# Designing a minibinder against a PhoU domain protein

A phenylalanine stood out at this site as the only residue contributed by a loop, on a surface otherwise built from helices. The target was a PhoU domain-containing protein from Alphaproteobacteria, possibly a single domain of it, and the binder was a 90-residue miniprotein. All structures were computed, and every effect on binding reflects a prediction model's assessment of the interface, not a measurement.

Target sequence: REGLDEKENSRFEEIVTFTTNLEHVGDIIVRNLMELAAKKIRNRLAFSDAGLQDIHSLHERLANNLQLALGVFLSRDVKAARRLIAEKDEFRYLERAAVQSHLARLRSGRIESIETSALHLDVLRDLKRIHAHVASAAHPILEAAGELNRSRLKPAEPIPGAE

Starting binder: SEENKEKLREIKEEFIEEIEEELEEVDEDDEEEREILERILRQIKEYNPDKDSIFYLALIIFFFGLLPGDNGEEVLKKLKELKEIFSSIV

Backbone model:
């Protein structure tokens, strides 16, 4: 059993992880997302309605997960941390689906401009990058609770349930 | 800081006005755009600079900037103001 020094190290790790990931989130917002929005506006680019819906779905989920991550960090609620980690997989799936939908629209000839298409993919990529940092807040909390080894999720729980 | 929080409140209120103006201009038949704008308006009205992350506000404003509309110059202005606040904190 780990002692009190391990609990103090665990909270220190949680604080460092949260702070470091939020610094990365801020960098991506300032250096990437804001420039993408400015480019869209200055060049008068227009996303398709379907493209906007894809981006909106990811954006709304990210915003909600940002609030969830703050709650996880402050409360150390293990159930909420498990939910946040599960959101990482869900967000990655949604991002991949949005990329495939965009590519399918290009193949069918319903093409946004080349410049808009590049911007579209850059937005999806950067939202996913931000989300990955947001979801990482759960990792040290799950480790401290014994639900996650150093490599992310405990292999035993997925293996017994699925093989 | 209190000065940065006051700037965030001003940005919030000005963006609420921009979103409300866009809602008045959206085509009645474009229910998808209207629903998106209504959700964004709800998000920004609920934003509280004393309790909520500046990143939450930044994401809301970022996405509003991706929507069609005549508000581009105002959005760019607010993005620059927000970027300056980020620089003063970071």

## Round 1: Ile36 to Leu and Phe86 to Tyr

Mutating binder Ile36 to Leu in helix 2 and Phe86 to Tyr in helix 4 left predicted affinity about the same. Leu36 kept the contact with target His56 and added Gln53. Tyr86 stayed on target Val30 but traded Ile29 for Gly26. Neither mutation was kept.

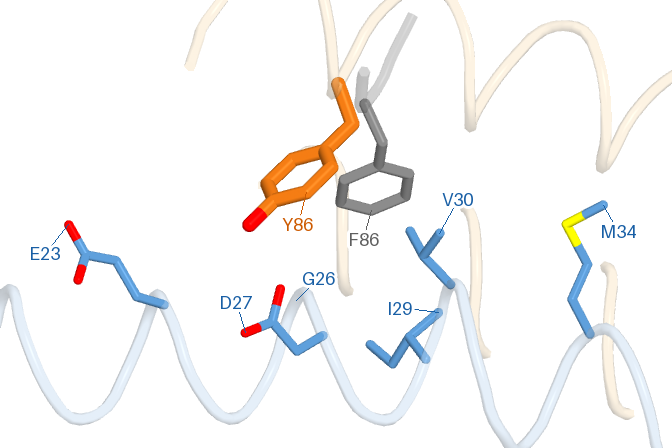
Phe86 to Tyr near target Gly26, Ile29 and Val30, with the old side chain gray, the new one orange and target residues blue. Throughout, dashed lines are the polar contacts of just the one model drawn; the description keeps to bonds found in a majority of the models.

## Round 2: Phe55 to Tyr

Phe55 to Tyr, in binder helix 3, was neutral by the score. Both rings lay against target Leu22, Val25, Gly26 and Ile29, a nonpolar patch that apparently had no use for a hydroxyl. Phe55 stayed.

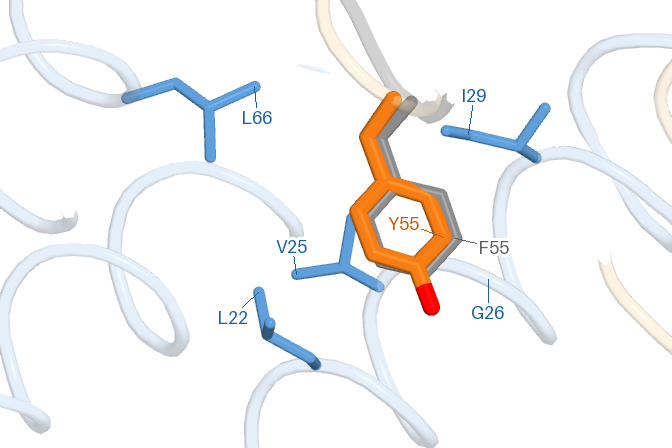
Phe55 to Tyr beside target Leu22, Val25, Gly26 and Ile29.

## Round 3: Gly72 to Leu

Gly72 to Leu, in binder helix 4, was predicted to impair binding severely. The glycine had only grazed target Ile41, and the mutant could not be placed with confidence. There may have been no room for a side chain, and Gly72 was retained.

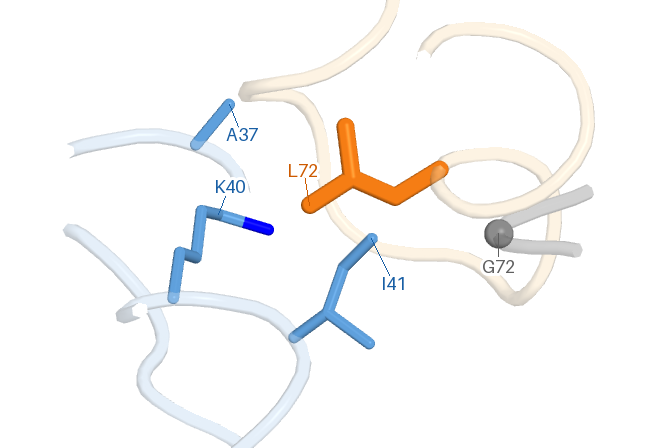
Gly72 to Leu near target Ala37, Lys40 and Ile41.

## Round 4: Leu66 to Ile and Lys83 to Ile

Together, binder Leu66 to Ile in helix 3 and Lys83 to Ile in helix 4 were expected to reduce affinity sharply. Leu66 had rested on the target's loop residue Phe47, and Ile66 also reached Leu52 and Ile55. Position 83 stayed on target Val30 and Met34. The contacts did not explain the loss, and the pair was dropped.

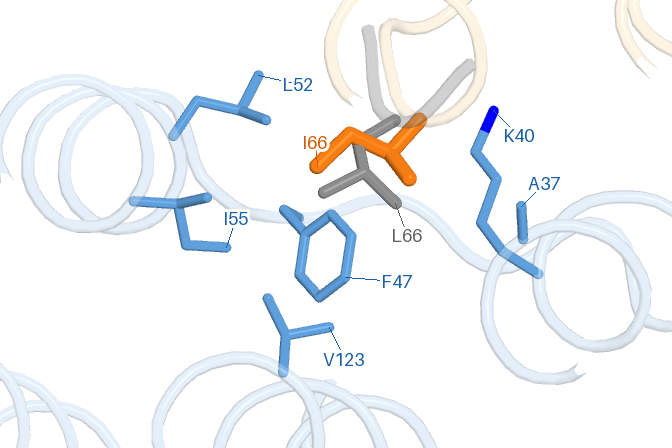
Leu66 to Ile among target Phe47, Leu52 and Ile55.

## Round 5: Leu66 to Lys

With binder Leu66 mutated to Lys, predicted affinity was far lower. No reliable binding arrangement emerged, plausibly because a charge was a poor substitute for leucine against the ring of target Phe47. Leu66 stayed.

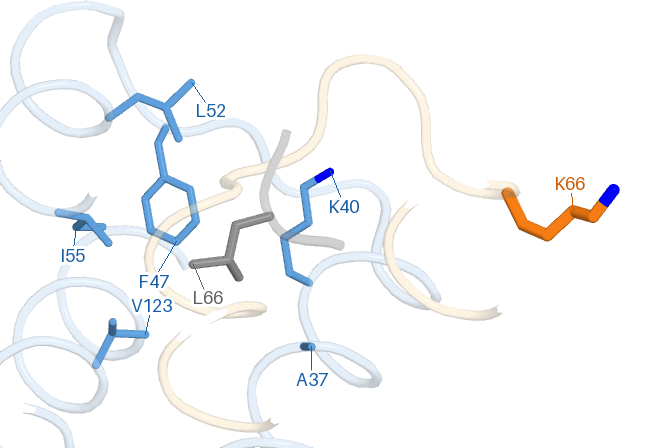
Leu66 to Lys, overlaid on the earlier design's pose, near target Lys40, Phe47 and Leu52.

## Round 6: Ile36 to Val

Binder Ile36 to Val was expected to hurt. Isoleucine had packed against target His56, whereas the shorter valine only brushed His56 and Gln53. New contacts from binder Phe63 to target Leu52 and from binder Leu66 to the Lys40 region, through a backbone hydrogen bond, evidently did not compensate. Ile36 was kept.

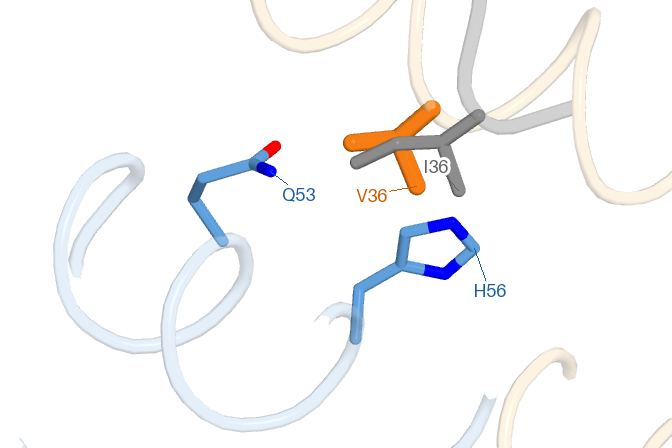
Ile36 to Val beside target Gln53 and His56.

## Round 7: Phe63 to Tyr and Phe86 to Trp

The binder carrying Phe63 to Tyr in helix 3 and Phe86 to Trp was inferior by the score. Tyr63 kept target Ile55, His56 and His59, but Trp86 left the hydrophobic Ile29 and Val30 for Glu23 and Gly26. Target His56 gained a hydrogen bond from binder Arg39 and lost its packing with Ile36. Either mutation could have been responsible, and both were discarded.

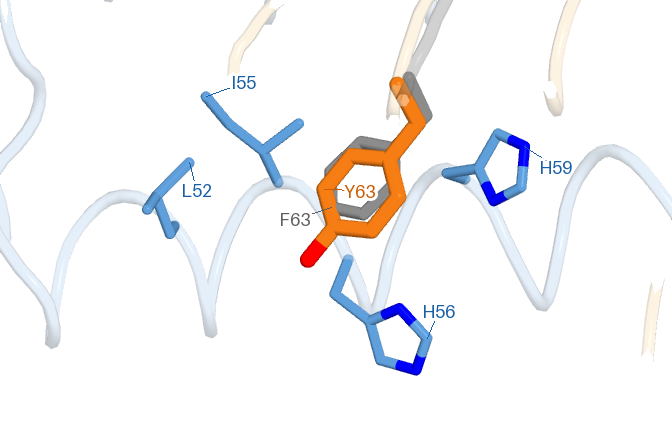
Phe63 to Tyr near target Ile55, His56 and His59.

## Round 8: Asp52 to Ser and Leu79 to Ala

Asp52 to Ser, in a binder loop, combined with Leu79 to Ala in helix 4, was predicted to impair binding greatly. Ser52 lost the aspartate's hydrogen bond to target Gln67, Ala79 still touched target Met34, and the binder shifted on the target. Shortening both side chains may have loosened its seating. The starting design remained the best design so far.

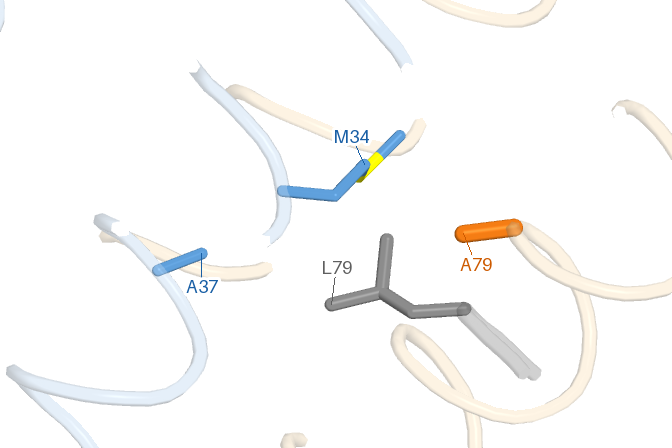
Leu79 to Ala beside target Met34 and Ala37.

## Round 9: Gly65 to Asp

Gly65 to Asp, in binder helix 3, was expected to hurt badly. Glycine had sat at the edge of contact with target Lys40 and Ile41, and the mutant had no dependable placement. Crowding perhaps outweighed any attraction to the lysine. Gly65 stayed.

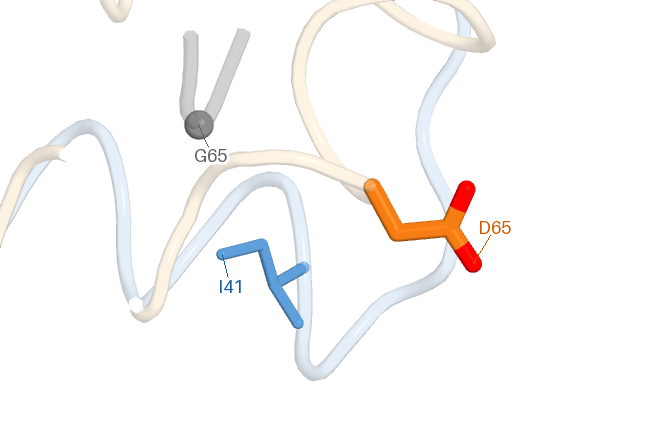
Gly65 to Asp, overlaid on the earlier design's pose, next to target Ile41.

## Round 10: Leu79 to Gln

Binder Leu79 to Gln was expected to enhance affinity. Both side chains packed on target Met34, so the contacts alone did not explain the gain. Glutamine can pack with its carbon stem while offering a polar tip, which may have suited this spot. The mutant became the best design so far.

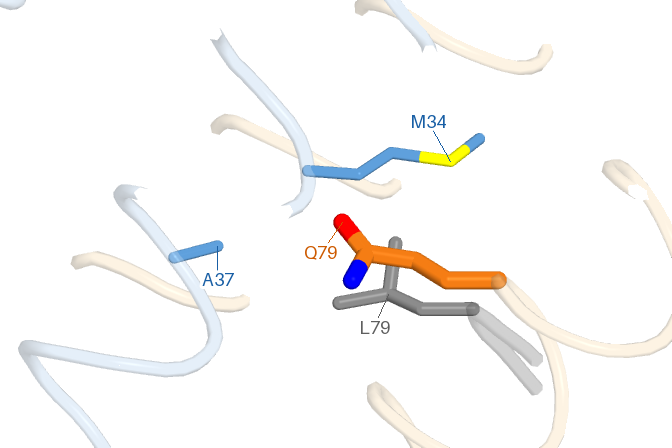
Leu79 to Gln beside target Met34 and Ala37.

## Round 11: Phe63 to Gly and Val90 to Asn

Predicted affinity was higher with Phe63 to Gly and, at the binder's C-terminus, Val90 to Asn. Phe63 had covered target Leu52, Ile55, His56 and His59, while Gly63 made a backbone hydrogen bond to His56. Binder Arg39, in helix 2, gained hydrogen bonds to His59 and to both the side chain and backbone of His56.

Removing the ring may have opened the histidines to these polar partners. Position 90 had no consistent target contact before or after, but neither mutation was tested alone. Both joined Gln79 in the best design so far.

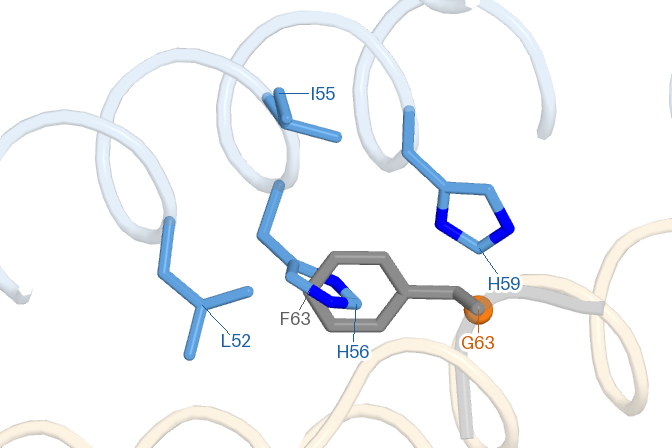
Phe63 to Gly near target Leu52, Ile55, His56 and His59.

## Round 12: Leu66 to Ile

On its own, binder Leu66 to Ile was far inferior by the score. Ile66 kept target Phe47 and added Ile55, and binder Leu59 and Phe62 gained packing on target His59. However, binder Arg39 lost its bonds to His59 and the His56 backbone, and Gly63 lost its bond to His56.

Isoleucine branches close to the backbone, which may have altered how helix 3 sat. The same mutation could therefore have contributed to the loss in round 4. Leu66 was retained.

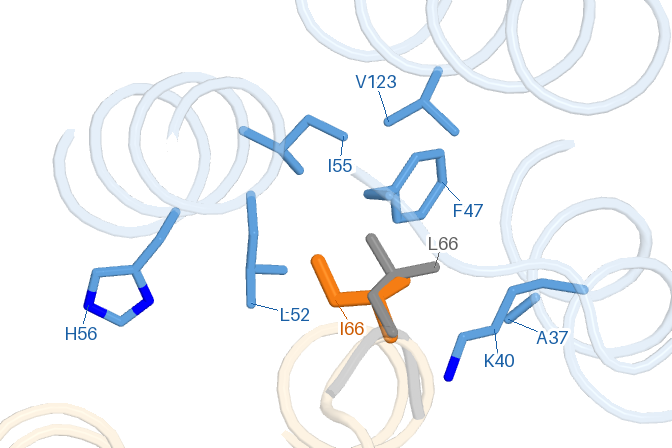
Leu66 to Ile near target Phe47, Ile55 and His56.

## Round 13: Tyr56 to Leu

Tyr56 to Leu, in binder helix 3, was expected to make little difference. Leucine held target Ala63 and Gln67 but no longer reached target Leu66, while binder Ile36 picked up Leu52. Binder Arg39 lost its hydrogen bonds to both histidines, which suggested that those bonds alone did not decide the outcome. Tyr56 stayed.

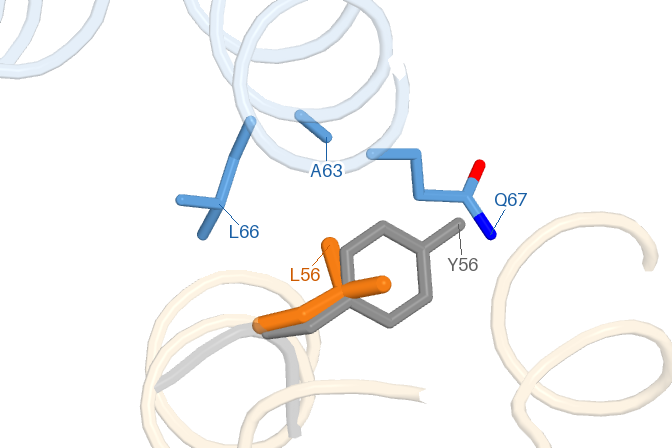
Tyr56 to Leu against target Ala63, Leu66 and Gln67.

## Round 14: Lys83 to Gln

Binder Lys83 to Gln left predicted affinity essentially unchanged. In the best design so far, the lysine lay across target Val30 and Met34 and formed a salt bridge with Glu35. Glutamine kept only the packing, so the charge pair appeared dispensable. The mutation was not adopted.

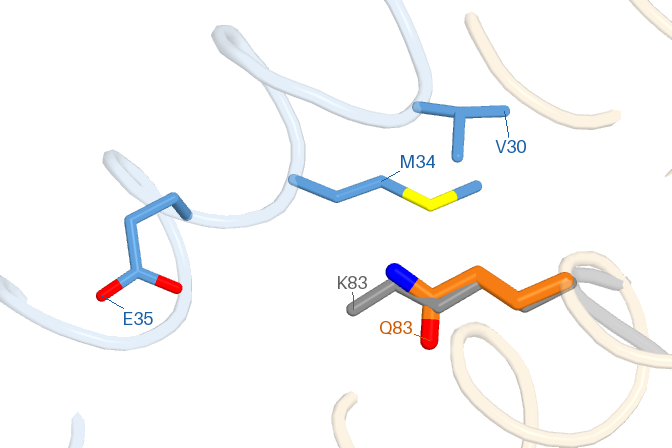
Lys83 to Gln near target Val30, Met34 and Glu35.

## Round 15: Gly63 to Ala and Lys83 to Met

Pairing binder Gly63 to Ala with Lys83 to Met was expected to reduce affinity greatly. Ala63 kept the backbone bond to target His56 and added packing on His59. Met83 lost the Glu35 salt bridge and only skimmed Val30 and Met34.

Binder Arg39 lost its hold on target His59, Glu60 and the His56 backbone, although binder Ile36 and Leu66 gained contacts. Crowding by the new methyl and weaker packing at 83 were both possible causes. Neither mutation was carried forward.

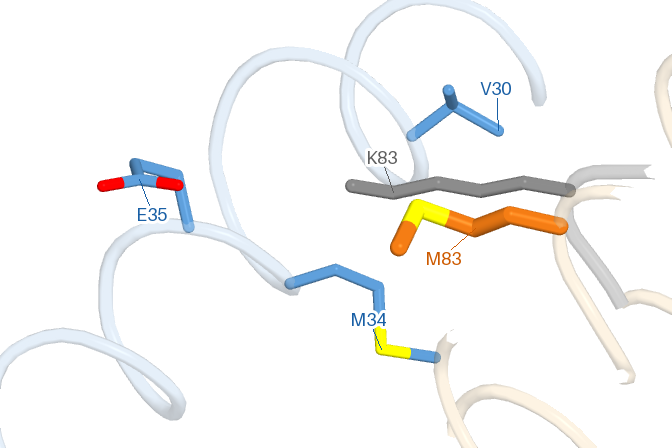
Lys83 to Met near target Val30, Met34 and Glu35.

## Round 16: Glu32 to Thr

By the score, Glu32 to Thr in binder helix 2 was level with the best design so far. Threonine kept target Gln53 and added Asp49, and binder Ile36 gained target Leu52. The extra contacts brought no evident benefit, so Glu32 stayed.

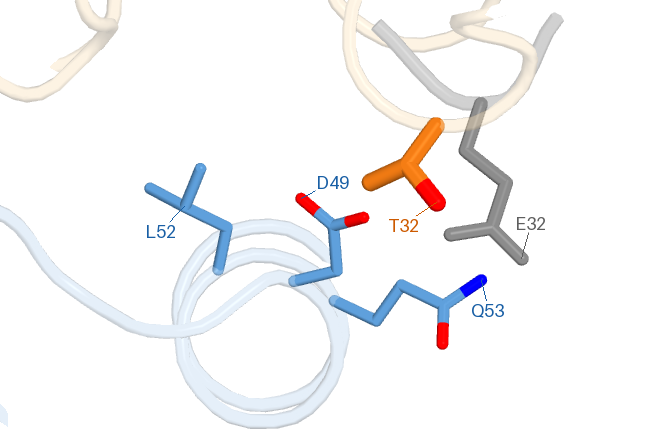
Glu32 to Thr near target Asp49, Leu52 and Gln53.

## Round 17: Asp52 to Ala

Binder Asp52 to Ala was predicted to impair binding. Alanine could not make the hydrogen bond to target Gln67 and came only lightly against Gln67 and Leu70. Along with round 8, this suggested that the bond helped anchor the loop. Asp52 was kept.

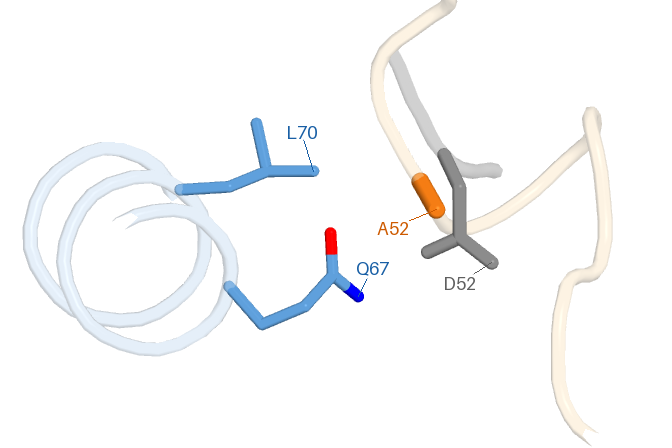
Asp52 to Ala near target Gln67 and Leu70.

## The final design

The best design overall came from round 11 and carried Phe63 to Gly, Leu79 to Gln and Val90 to Asn. Its predicted affinity was far higher than that of the start, and its interface was modelled with confidence. In this model, binder Gln79 also hydrogen-bonded to the backbone of target Met34, a possible reason for the gain in round 10.

Final binder: SEENKEKLREIKEEFIEEIEEELEEVDEDDEEEREILERILRQIKEYNPDKDSIFYLALIIFGFGLLPGDNGEEVLKKQKELKEIFSSIN

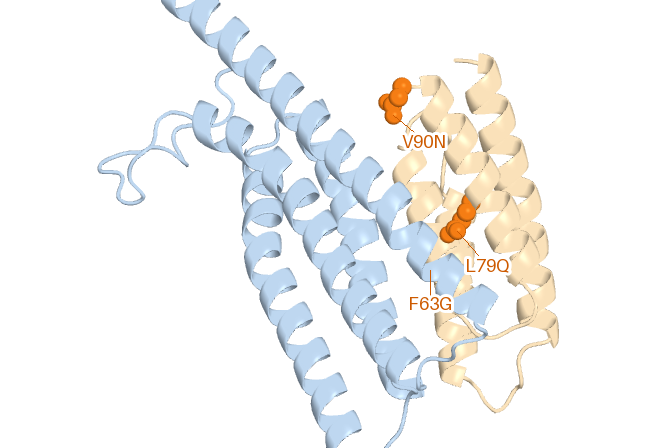
The final complex, with the target pale blue, the binder pale orange and the side chains that differ from the start as orange spheres.

## What this target wants

The predictions favored a hydrophobic face on binder helix 3. Phe55 covered the patch from target Leu22 to Ile29, and Leu66 met Phe47, where neither Ile nor Lys could replace it. Binder Leu59 and Phe62 packed between them, and Val75 and Leu76 of helix 4 met target Ile41, though these four were never varied.

Around that core, the predictions favored binder Asp52 bonding to target Gln67, Gln79 on Met34, and a side chain longer than valine at 36 against His56. Gly63, introduced with Asn90, was favored beside the target histidines, where Arg39 made hydrogen bonds. Binder positions 32, 55, 56 and 83 each tolerated a substitution without gain.

The predictions argued against replacing binder Gly65 or Gly72 with larger residues near target Ile41, and against shortening Asp52. Added contacts alone were no guide, as Ile66 touched more of the target and was expected to bind far less well.